User: The target is the Core-binding (CB) domain-containing protein from Bacteroidota.

Target sequence: MNWESSIIQFRNYLKLERSLSDNSISAYERDIRKFVSYLDIKKLQLGPLNIKLQNLKDFLQWINELELNARSQARIISGLKAFFKYLLLEDFIESDPSGLLESPKLGRKLPEVLSLSEIEQIISAIDLSQPEGQRNKAII

Starting minibinder sequence: SVIEIAKKLAARLEDPNISDEDMLKSLLFILSALEDFKDEKGGGEPTEEEKETLARVYRVIIRVLRQNPDNPQIVKMGMKALKALLS

Predicted complex (target, then binder):
């Protein structure tokens, strides 16, 4: 299974099983593709089934140098966790490499253990009925 | 804001000593910020401050492409960012 195929299947899952909006799905996809681009920049020949926790930690350290705000990093972490939980759910992987992945200094920010449906509820509360509002839903 | 992220990343690209890896990282996140900005505006016009930032981003992307014509990763990422900026 390659990255393109796995991302397409994940998008379909988010749309059909989780009923996410197209803008939210696109934002998740952009965040996952940042990780894919990181692998390419580092010349790491890793498919979605070959990712280890250390690869995810190294990526987060790599983007931390940009000093993005904590919400932007938390959104990227949440998207990666949702992606690998999807792969585990579908039996493409035997263990979730993102299971022990922590947010930066906000890793214990309540509620770190939210389910995807709880994340969706938070997204809905942020909606301001504008293009920015839809983007903010995707950012969590 | 996403436009402030783009402004910060443009400043990083203006550093003449920037490494190829940091250049690729900066271009990647500029592309992401530009895509988010377009979704935010929904076809609306940028403010004057946003236009200034977009012009700065344009100039630095053009410089990066001119200075790195033989680096396939930089050319590919820079062209994607430029396309997002101009579309």
């Amino acid at each position: 299974m390659n990255w393109e195929s796995s991302i397409i299947q994940f998008r379909n899952y988010l749309k059909l099983e989780r009923s996410l909006s197209d803008n939210s799905i696109s934002a998740y996809e952009r965040d996952i593709r940042k990780f894919v681009s990181y692998l390419d920049i580092k010349k790491l020949q890793l498919g979605p089934l070959n990712i280890k926790l250390q690869n995810l930690k190294d990526f987060l350290q790599w983007i931390n140098e940009l000093e993005l705000n904590a919400r932007s990093q938390a959104r990227i972490i949440s998207g990666l966790k949702a992606f690998f939980k999807y792969l585990l759910l579908e039996d493409f992987i035997e263990s979730d490499p993102s299971g022990l992945l922590e947010s930066p200094k906000l890793g214990r920010k309540l509620p770190e253990v939210l389910s995807l449906s709880e994340i969706e509820q938070i997204i809905s509360a942020i909606d301001l009925s504008q293009p920015e509002g839809q983007r903010n839903k995707a950012i969590i | 804001s996403v436009i402030e992220i783009a402004k910060k990343l443009a400043a990083r690209l203006e550093d003449p000593n920037i490494s190829d890896e940091d250049m690729l990282k900066s271009l990647l996140f500029i592309l992401s910020a530009l895509e988010d900005f377009k979704d935010e505006k929904g076809g609306g016009e940028p403010t004057e401050e946003e236009k200034e930032t977009l012009a700065r981003v344009y100039r630095v992307i053009i410089r990066v492409l001119r200075q790195n014509p033989d680096n396939p990763q930089i050319v590919k990422m820079g062209m994607k960012a430029l396309k997002a900026l101009l579309s």

Every structure and binding outcome discussed here is computed rather than measured.

What does E35K/D39A do to the starting binder?

Expert: Predicted affinity decreases sharply. In the starting design, both residues sit on binder helix 2 and meet the target's R30: E35 rests against it and D39 forms a salt bridge. The variant cannot be placed reliably, so its contacts are unknown, but removing two acids and adding a positive charge probably makes a poor match for arginine. The start remains the working design.

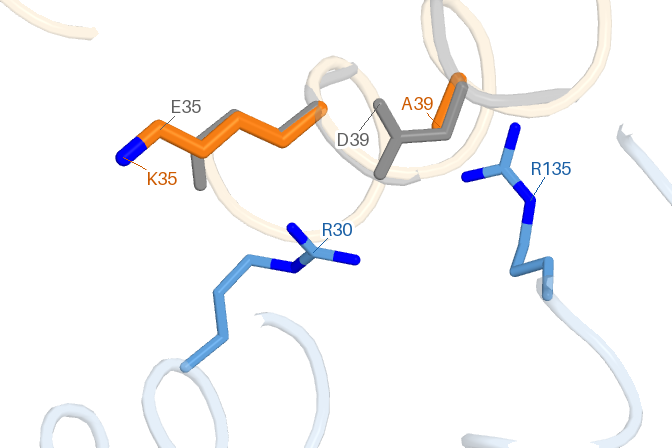
E35K/D39A is overlaid on the earlier pose near target R30 and R135, with old side chains gray, new ones orange and target residues blue. Each close-up shows one of several predicted models, with close polar atoms joined by dashes; some don't hold up in repeat predictions, and the text doesn't count them.

User: What about D36S/F37T?

Expert: This design decreases predicted affinity. On helix 2, D36 also forms a salt bridge with target R30, which the short, neutral serine only grazes. Binder position 37 has no lasting target contact before or after, so the lost charge pair is the likelier cause.

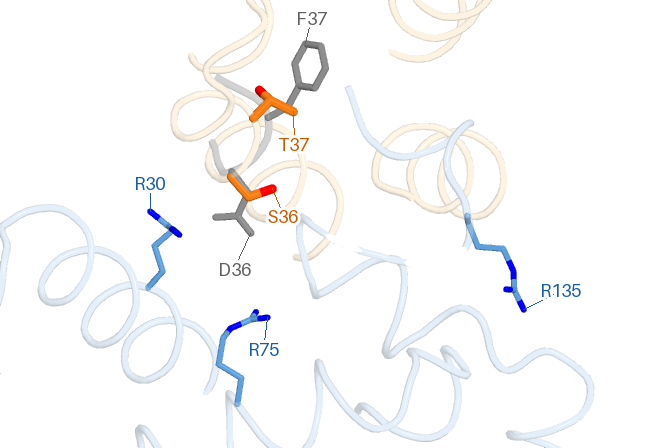
D36S/F37T is shown with target R30, R75 and R135.

User: How does F29E/K41R fare?

Expert: There is a large decrease in predicted affinity. F29 on helix 2 nestles among target K34, I63, L66 and L68, while the binder's K41 makes no consistent contact. No dependable binding arrangement emerges for the variant. Glutamate probably suits this mostly hydrophobic patch badly, since burying a charge means stripping away its water.

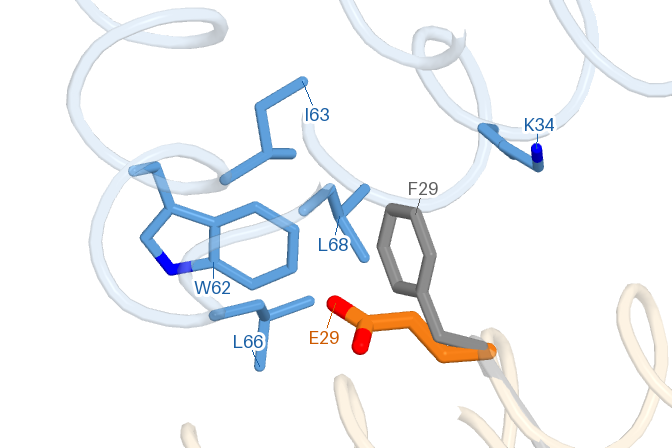
F29E is superimposed on the earlier pose beside target K34, W62, I63, L66 and L68.

User: And A33P/D39E?

Expert: Predicted affinity decreases steeply. E39 keeps the negative charge but loses the salt bridge, only brushing target N23 and R30. Binder position 33 stays off the target, yet proline lacks the backbone hydrogen that helices rely on and may distort helix 2. Either swap could be responsible.

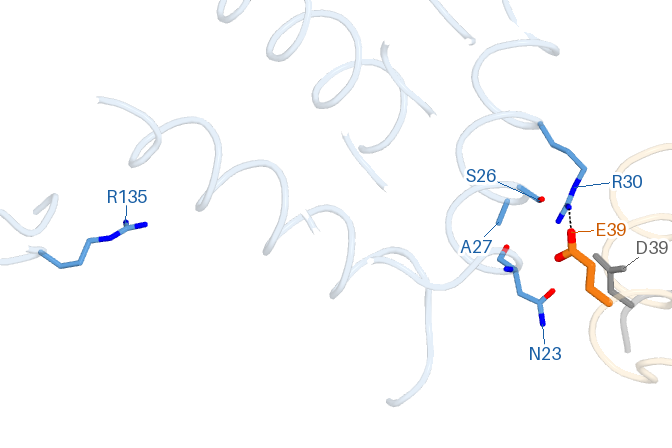
D39E appears with target N23, S26, A27, R30 and R135.

User: What happens with R12H/K25I?

Expert: The pair greatly decreases predicted affinity. R12 on helix 1 leans on target L66. K25 on helix 2 lies against target W62 and L66, hydrogen bonds to the W62 backbone and forms a salt bridge with E65. The variant's placement is uncertain, but isoleucine cannot supply lysine's polar interactions, and histidine has less reach than arginine.

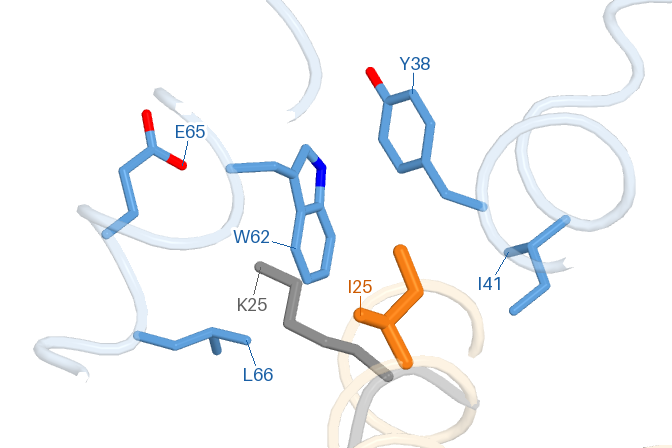
K25I is shown among target Y38, I41, W62, E65 and L66.

User: What does D36L/F37M give?

Expert: A large decrease in predicted affinity. L36 makes only glancing contact with target R30 in place of the salt bridge, and binder S32 loses its hydrogen bond to target K34. M37, like F37, does not engage the target. Both neutral replacements for D36 suggest that its charge matters, though each comes with a swap at 37.

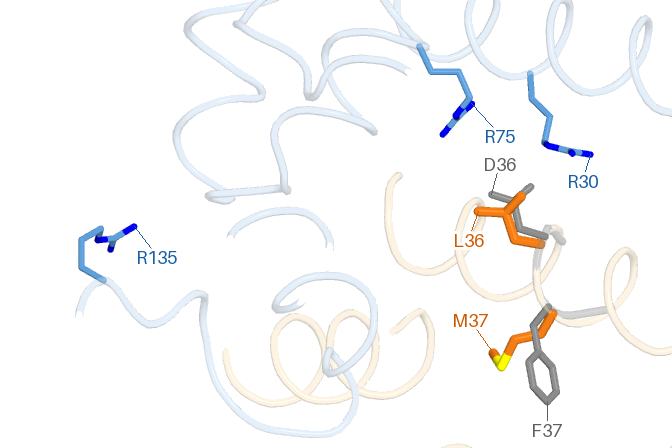
D36L/F37M is drawn beside target R30, R75 and R135.

User: What about I5D/V57A?

Expert: Predicted affinity increases, and this becomes the working design. I5 on helix 1 hardly reaches target L68. D5 rests against that leucine and hydrogen bonds to target N69, including its backbone, and S72. Aspartate accepts hydrogen bonds well, which suits this polar spot. Position 57 on helix 3 has no regular target contact either way, so D5 offers a plausible explanation, although no design isolates it.

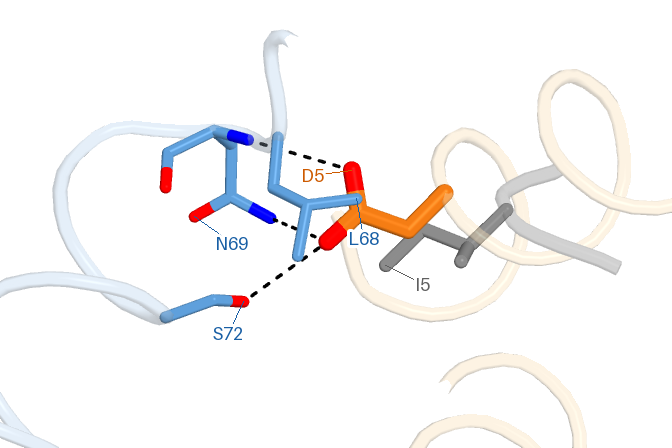
I5D is shown with target L68, N69 and S72.

User: With those swaps carried forward, what does R63N/G78A do?

Expert: Predicted affinity is essentially unchanged. Binder positions 63 on helix 3 and 78 on helix 4 make no persistent target contact in either form, which fits the outcome. Neither swap is kept.

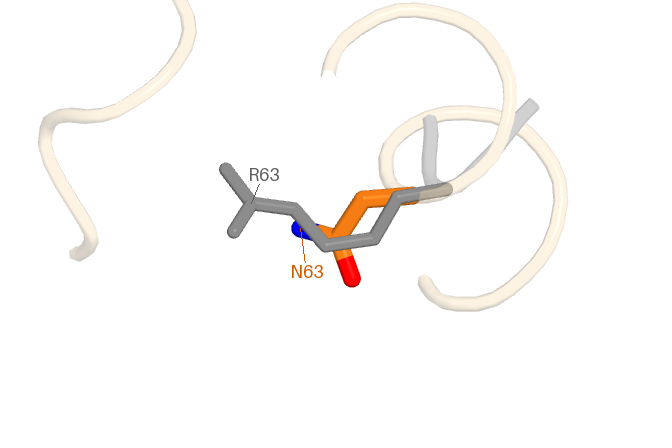
R63N is shown with no target residue near enough to draw.

User: How about K8N/E35Q?

Expert: Predicted affinity decreases markedly. K8 on helix 1 hydrogen bonds to the backbone of target E67, while the shorter N8 finds no stable partner. The binder also docks differently, with Q35 against target N69, whereas E35 lies against R30. The original residues may help set the orientation, but their roles cannot be separated here.

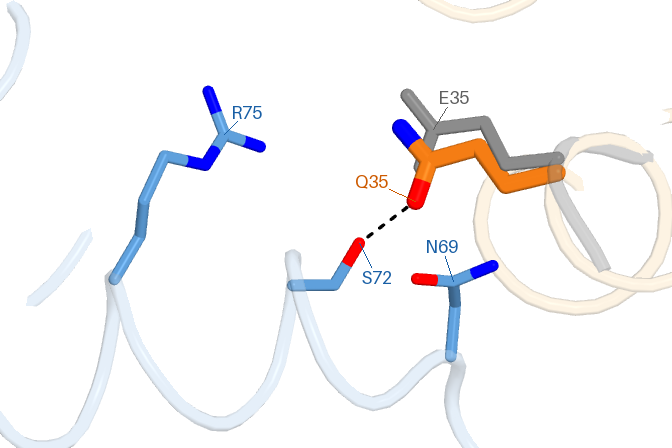
E35Q appears near target N69, S72 and R75, with the old binder overlaid on the new pose.

User: And S26M/E35Y?

Expert: This design brings a steep decrease in predicted affinity. On helix 2, M26 presses against target L66, which S26 only skims, and Y35 keeps the contact with target R30 without the negative charge. Binder R12 loses its hold on L66. Methionine may crowd it out, or the missing acid may matter.

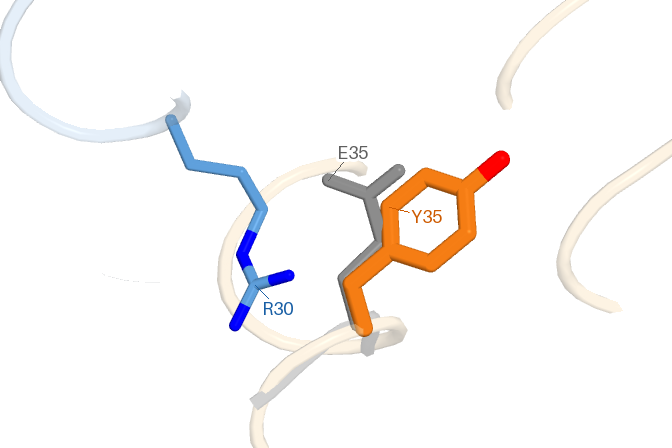
E35Y is shown beside target R30.

User: What comes of L24W/S26W?

Expert: Predicted affinity decreases greatly. W24 on helix 2 contacts target I41, as L24 does, and W26 reaches target E65 and L66. The binder shifts: its D39 gains contact with target N23, but its R12, E21 and S32 lose their packing against target L66, K42 and K34, respectively. Two tryptophans may be too bulky for the original fit.

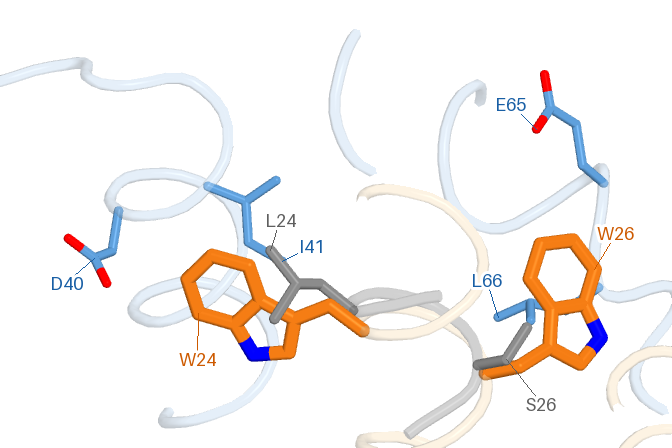
L24W/S26W is drawn with target D40, I41, E65 and L66.

User: What about L24F/K25Y?

Expert: These swaps sharply decrease predicted affinity. F24 loses target I41. Y25 lies against target I41 and W62 but lacks lysine's backbone hydrogen bond and its salt bridge to E65. As the binder moves, its E21, L28 and S32 also lose packing contacts. Aromatic bulk seems a poor substitute for those interactions.

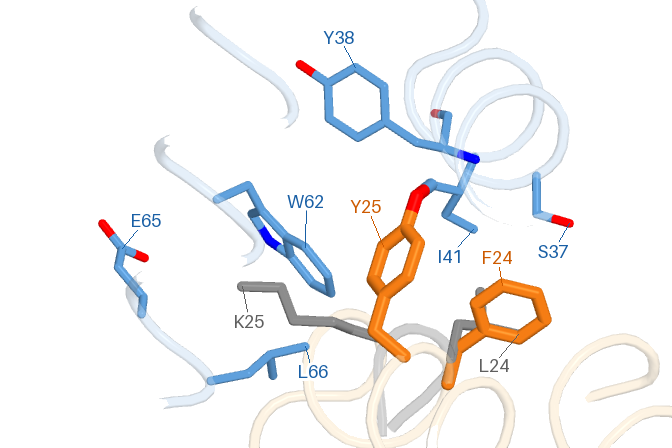
L24F/K25Y is shown among target S37, Y38, I41, W62, E65 and L66.

User: How does K25R/E35Q compare?

Expert: The decrease in predicted affinity is large. R25 stays positive, yet in a shifted pose it contacts target I41 and W62 without lysine's salt bridge or hydrogen bond. Q35 leaves target R30 and only brushes K34, while binder F29 gains target W62. Charge alone may not suffice at 25, though E35Q could also drive the shift.

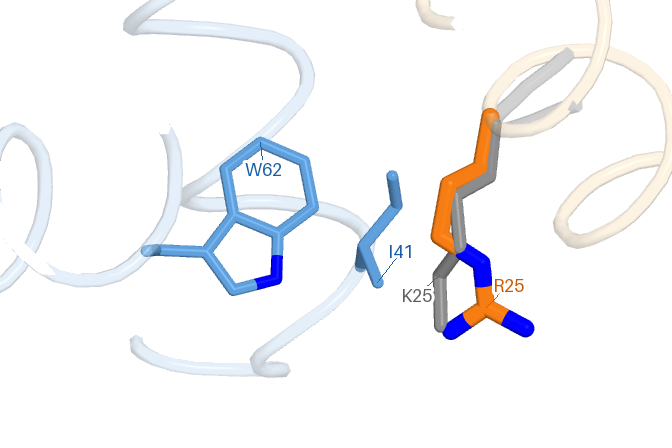
K25R appears with target I41 and W62, with the old binder superimposed on the new pose.

User: What does D5N/K8D do?

Expert: It strongly decreases predicted affinity. N5 resembles aspartate in shape but loses its hydrogen bonds, merely grazing target L68 and S72. D8 loses lysine's bond to the backbone of target E67 and may be repelled by that glutamate. Together the swaps probably loosen helix 1 from the target.

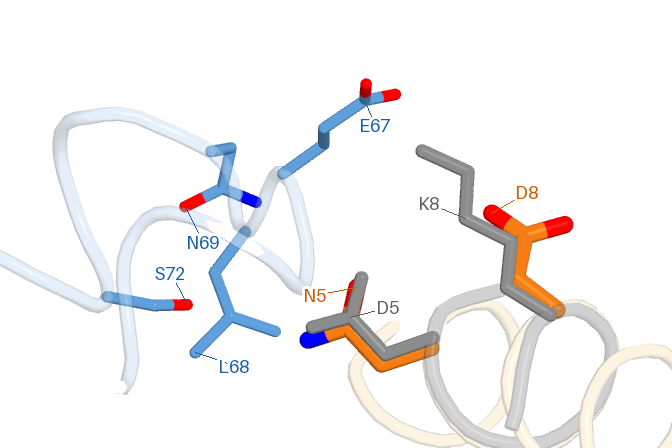
D5N/K8D is shown with target E67, L68, N69 and S72.

User: And E21Q/S32Q?

Expert: Predicted affinity decreases by a wide margin. E21 on helix 2 forms a salt bridge with target K42, hydrogen bonds to W62 and rests on I41, whereas Q21 scarcely meets I41 and K42. Q32 trades serine's hydrogen bond to target K34 for added contact with I76. Binder F29 exchanges target K34 for W62, and binder E35 gains a salt bridge with K34. These gains apparently fail to offset the losses.

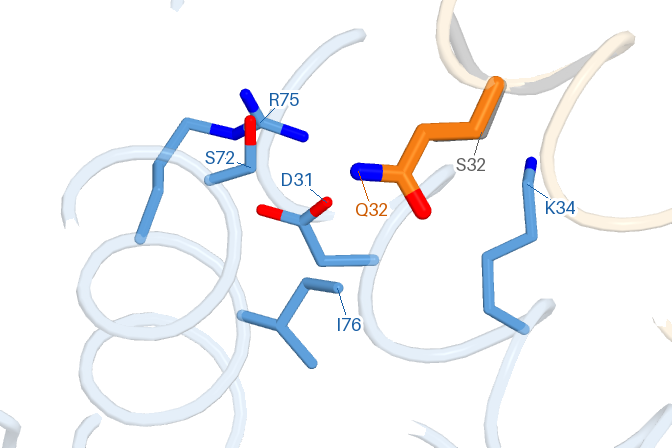
S32Q is drawn near target D31, K34, S72, R75 and I76, with the old binder overlaid on the new pose.

User: What happens with D5S/F29L?

Expert: A large decrease in predicted affinity follows. S5 keeps none of aspartate's contacts, and L29 retains only target L66 from the patch that phenylalanine covers, suggesting that leucine is too small to span it. Binder K8 also loses its bond to the backbone of target E67, although binder Q73 gains one to that of target D40.

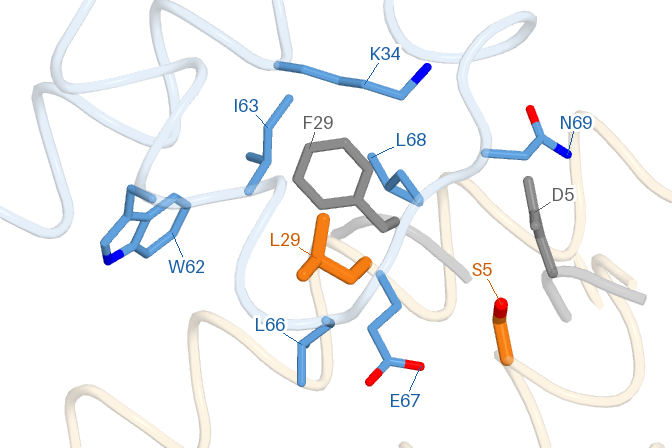
D5S/F29L is shown with target K34, W62, I63, L66, E67, L68 and N69.

User: What about L9M/D22G?

Expert: This pair increases predicted affinity and joins the working design. M9 on helix 1 keeps leucine's contact with target L66 but not L68. On helix 2, D22 sits near the like-charged target E65, and G22 removes that charge without making contacts. Binder R12 now forms a salt bridge with E65, binder D39 gains target N23, and binder S32 loses its packing against target K34. Relieved repulsion is a plausible reason, but neither swap is tested alone.

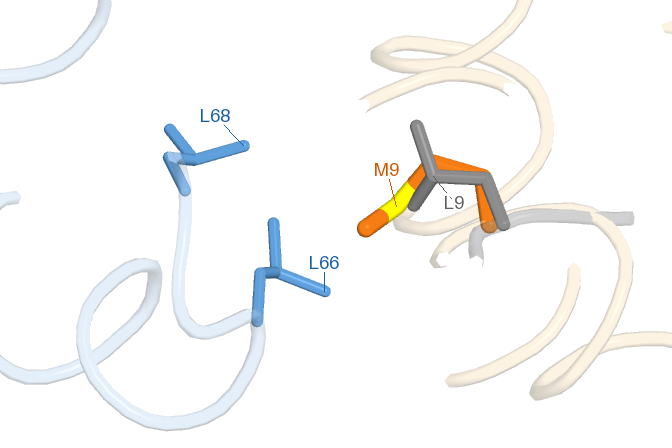
L9M is shown beside target L66 and L68.

User: Which design is best overall?

Expert: The one carrying I5D/L9M/D22G/V57A, which has higher predicted affinity than the start and a confidently modelled interface.

Final sequence: SVIEDAKKMAARLEDPNISDEGMLKSLLFILSALEDFKDEKGGGEPTEEEKETLARAYRVIIRVLRQNPDNPQIVKMGMKALKALLS

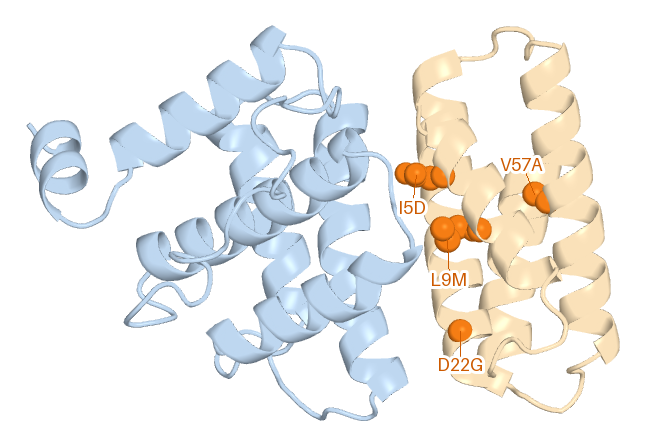
The final complex shows the target in pale blue, the binder in pale orange and the side chains that differ from the start as orange spheres.

User: What does this target want from a binder?

Expert: The predictions favor a hydrophobic center flanked by well-placed polar groups, mostly on binder helices 1 and 2. Because the swaps come in pairs, preferences at single positions are inferences.

At the center, they favor an aromatic F29 across target K34, I63, L66 and L68, with binder L24 on target I41, L28 on S37 and M9 on L66. Lysine suits binder position 25, where it both lies against target W62 and pairs with E65.

Around this, they favor binder acids facing the target's bases: E21 at target K42, and E35, D36 and D39 around target R30, with D36 also reaching R75. A small S32 hydrogen bonds to target K34. On helix 1, D5 bonds to target N69 and S72, K8 to the E67 backbone, and R12 pairs with E65.

The predictions argue against an acid at binder position 8, 22 or 29, removing the acids that face target R30 and K42, bulky replacements at binder positions 24 to 26, and proline within helix 2. Even conservative swaps such as D39E and K25R call for caution, since keeping a charge does not guarantee keeping its modelled salt bridge.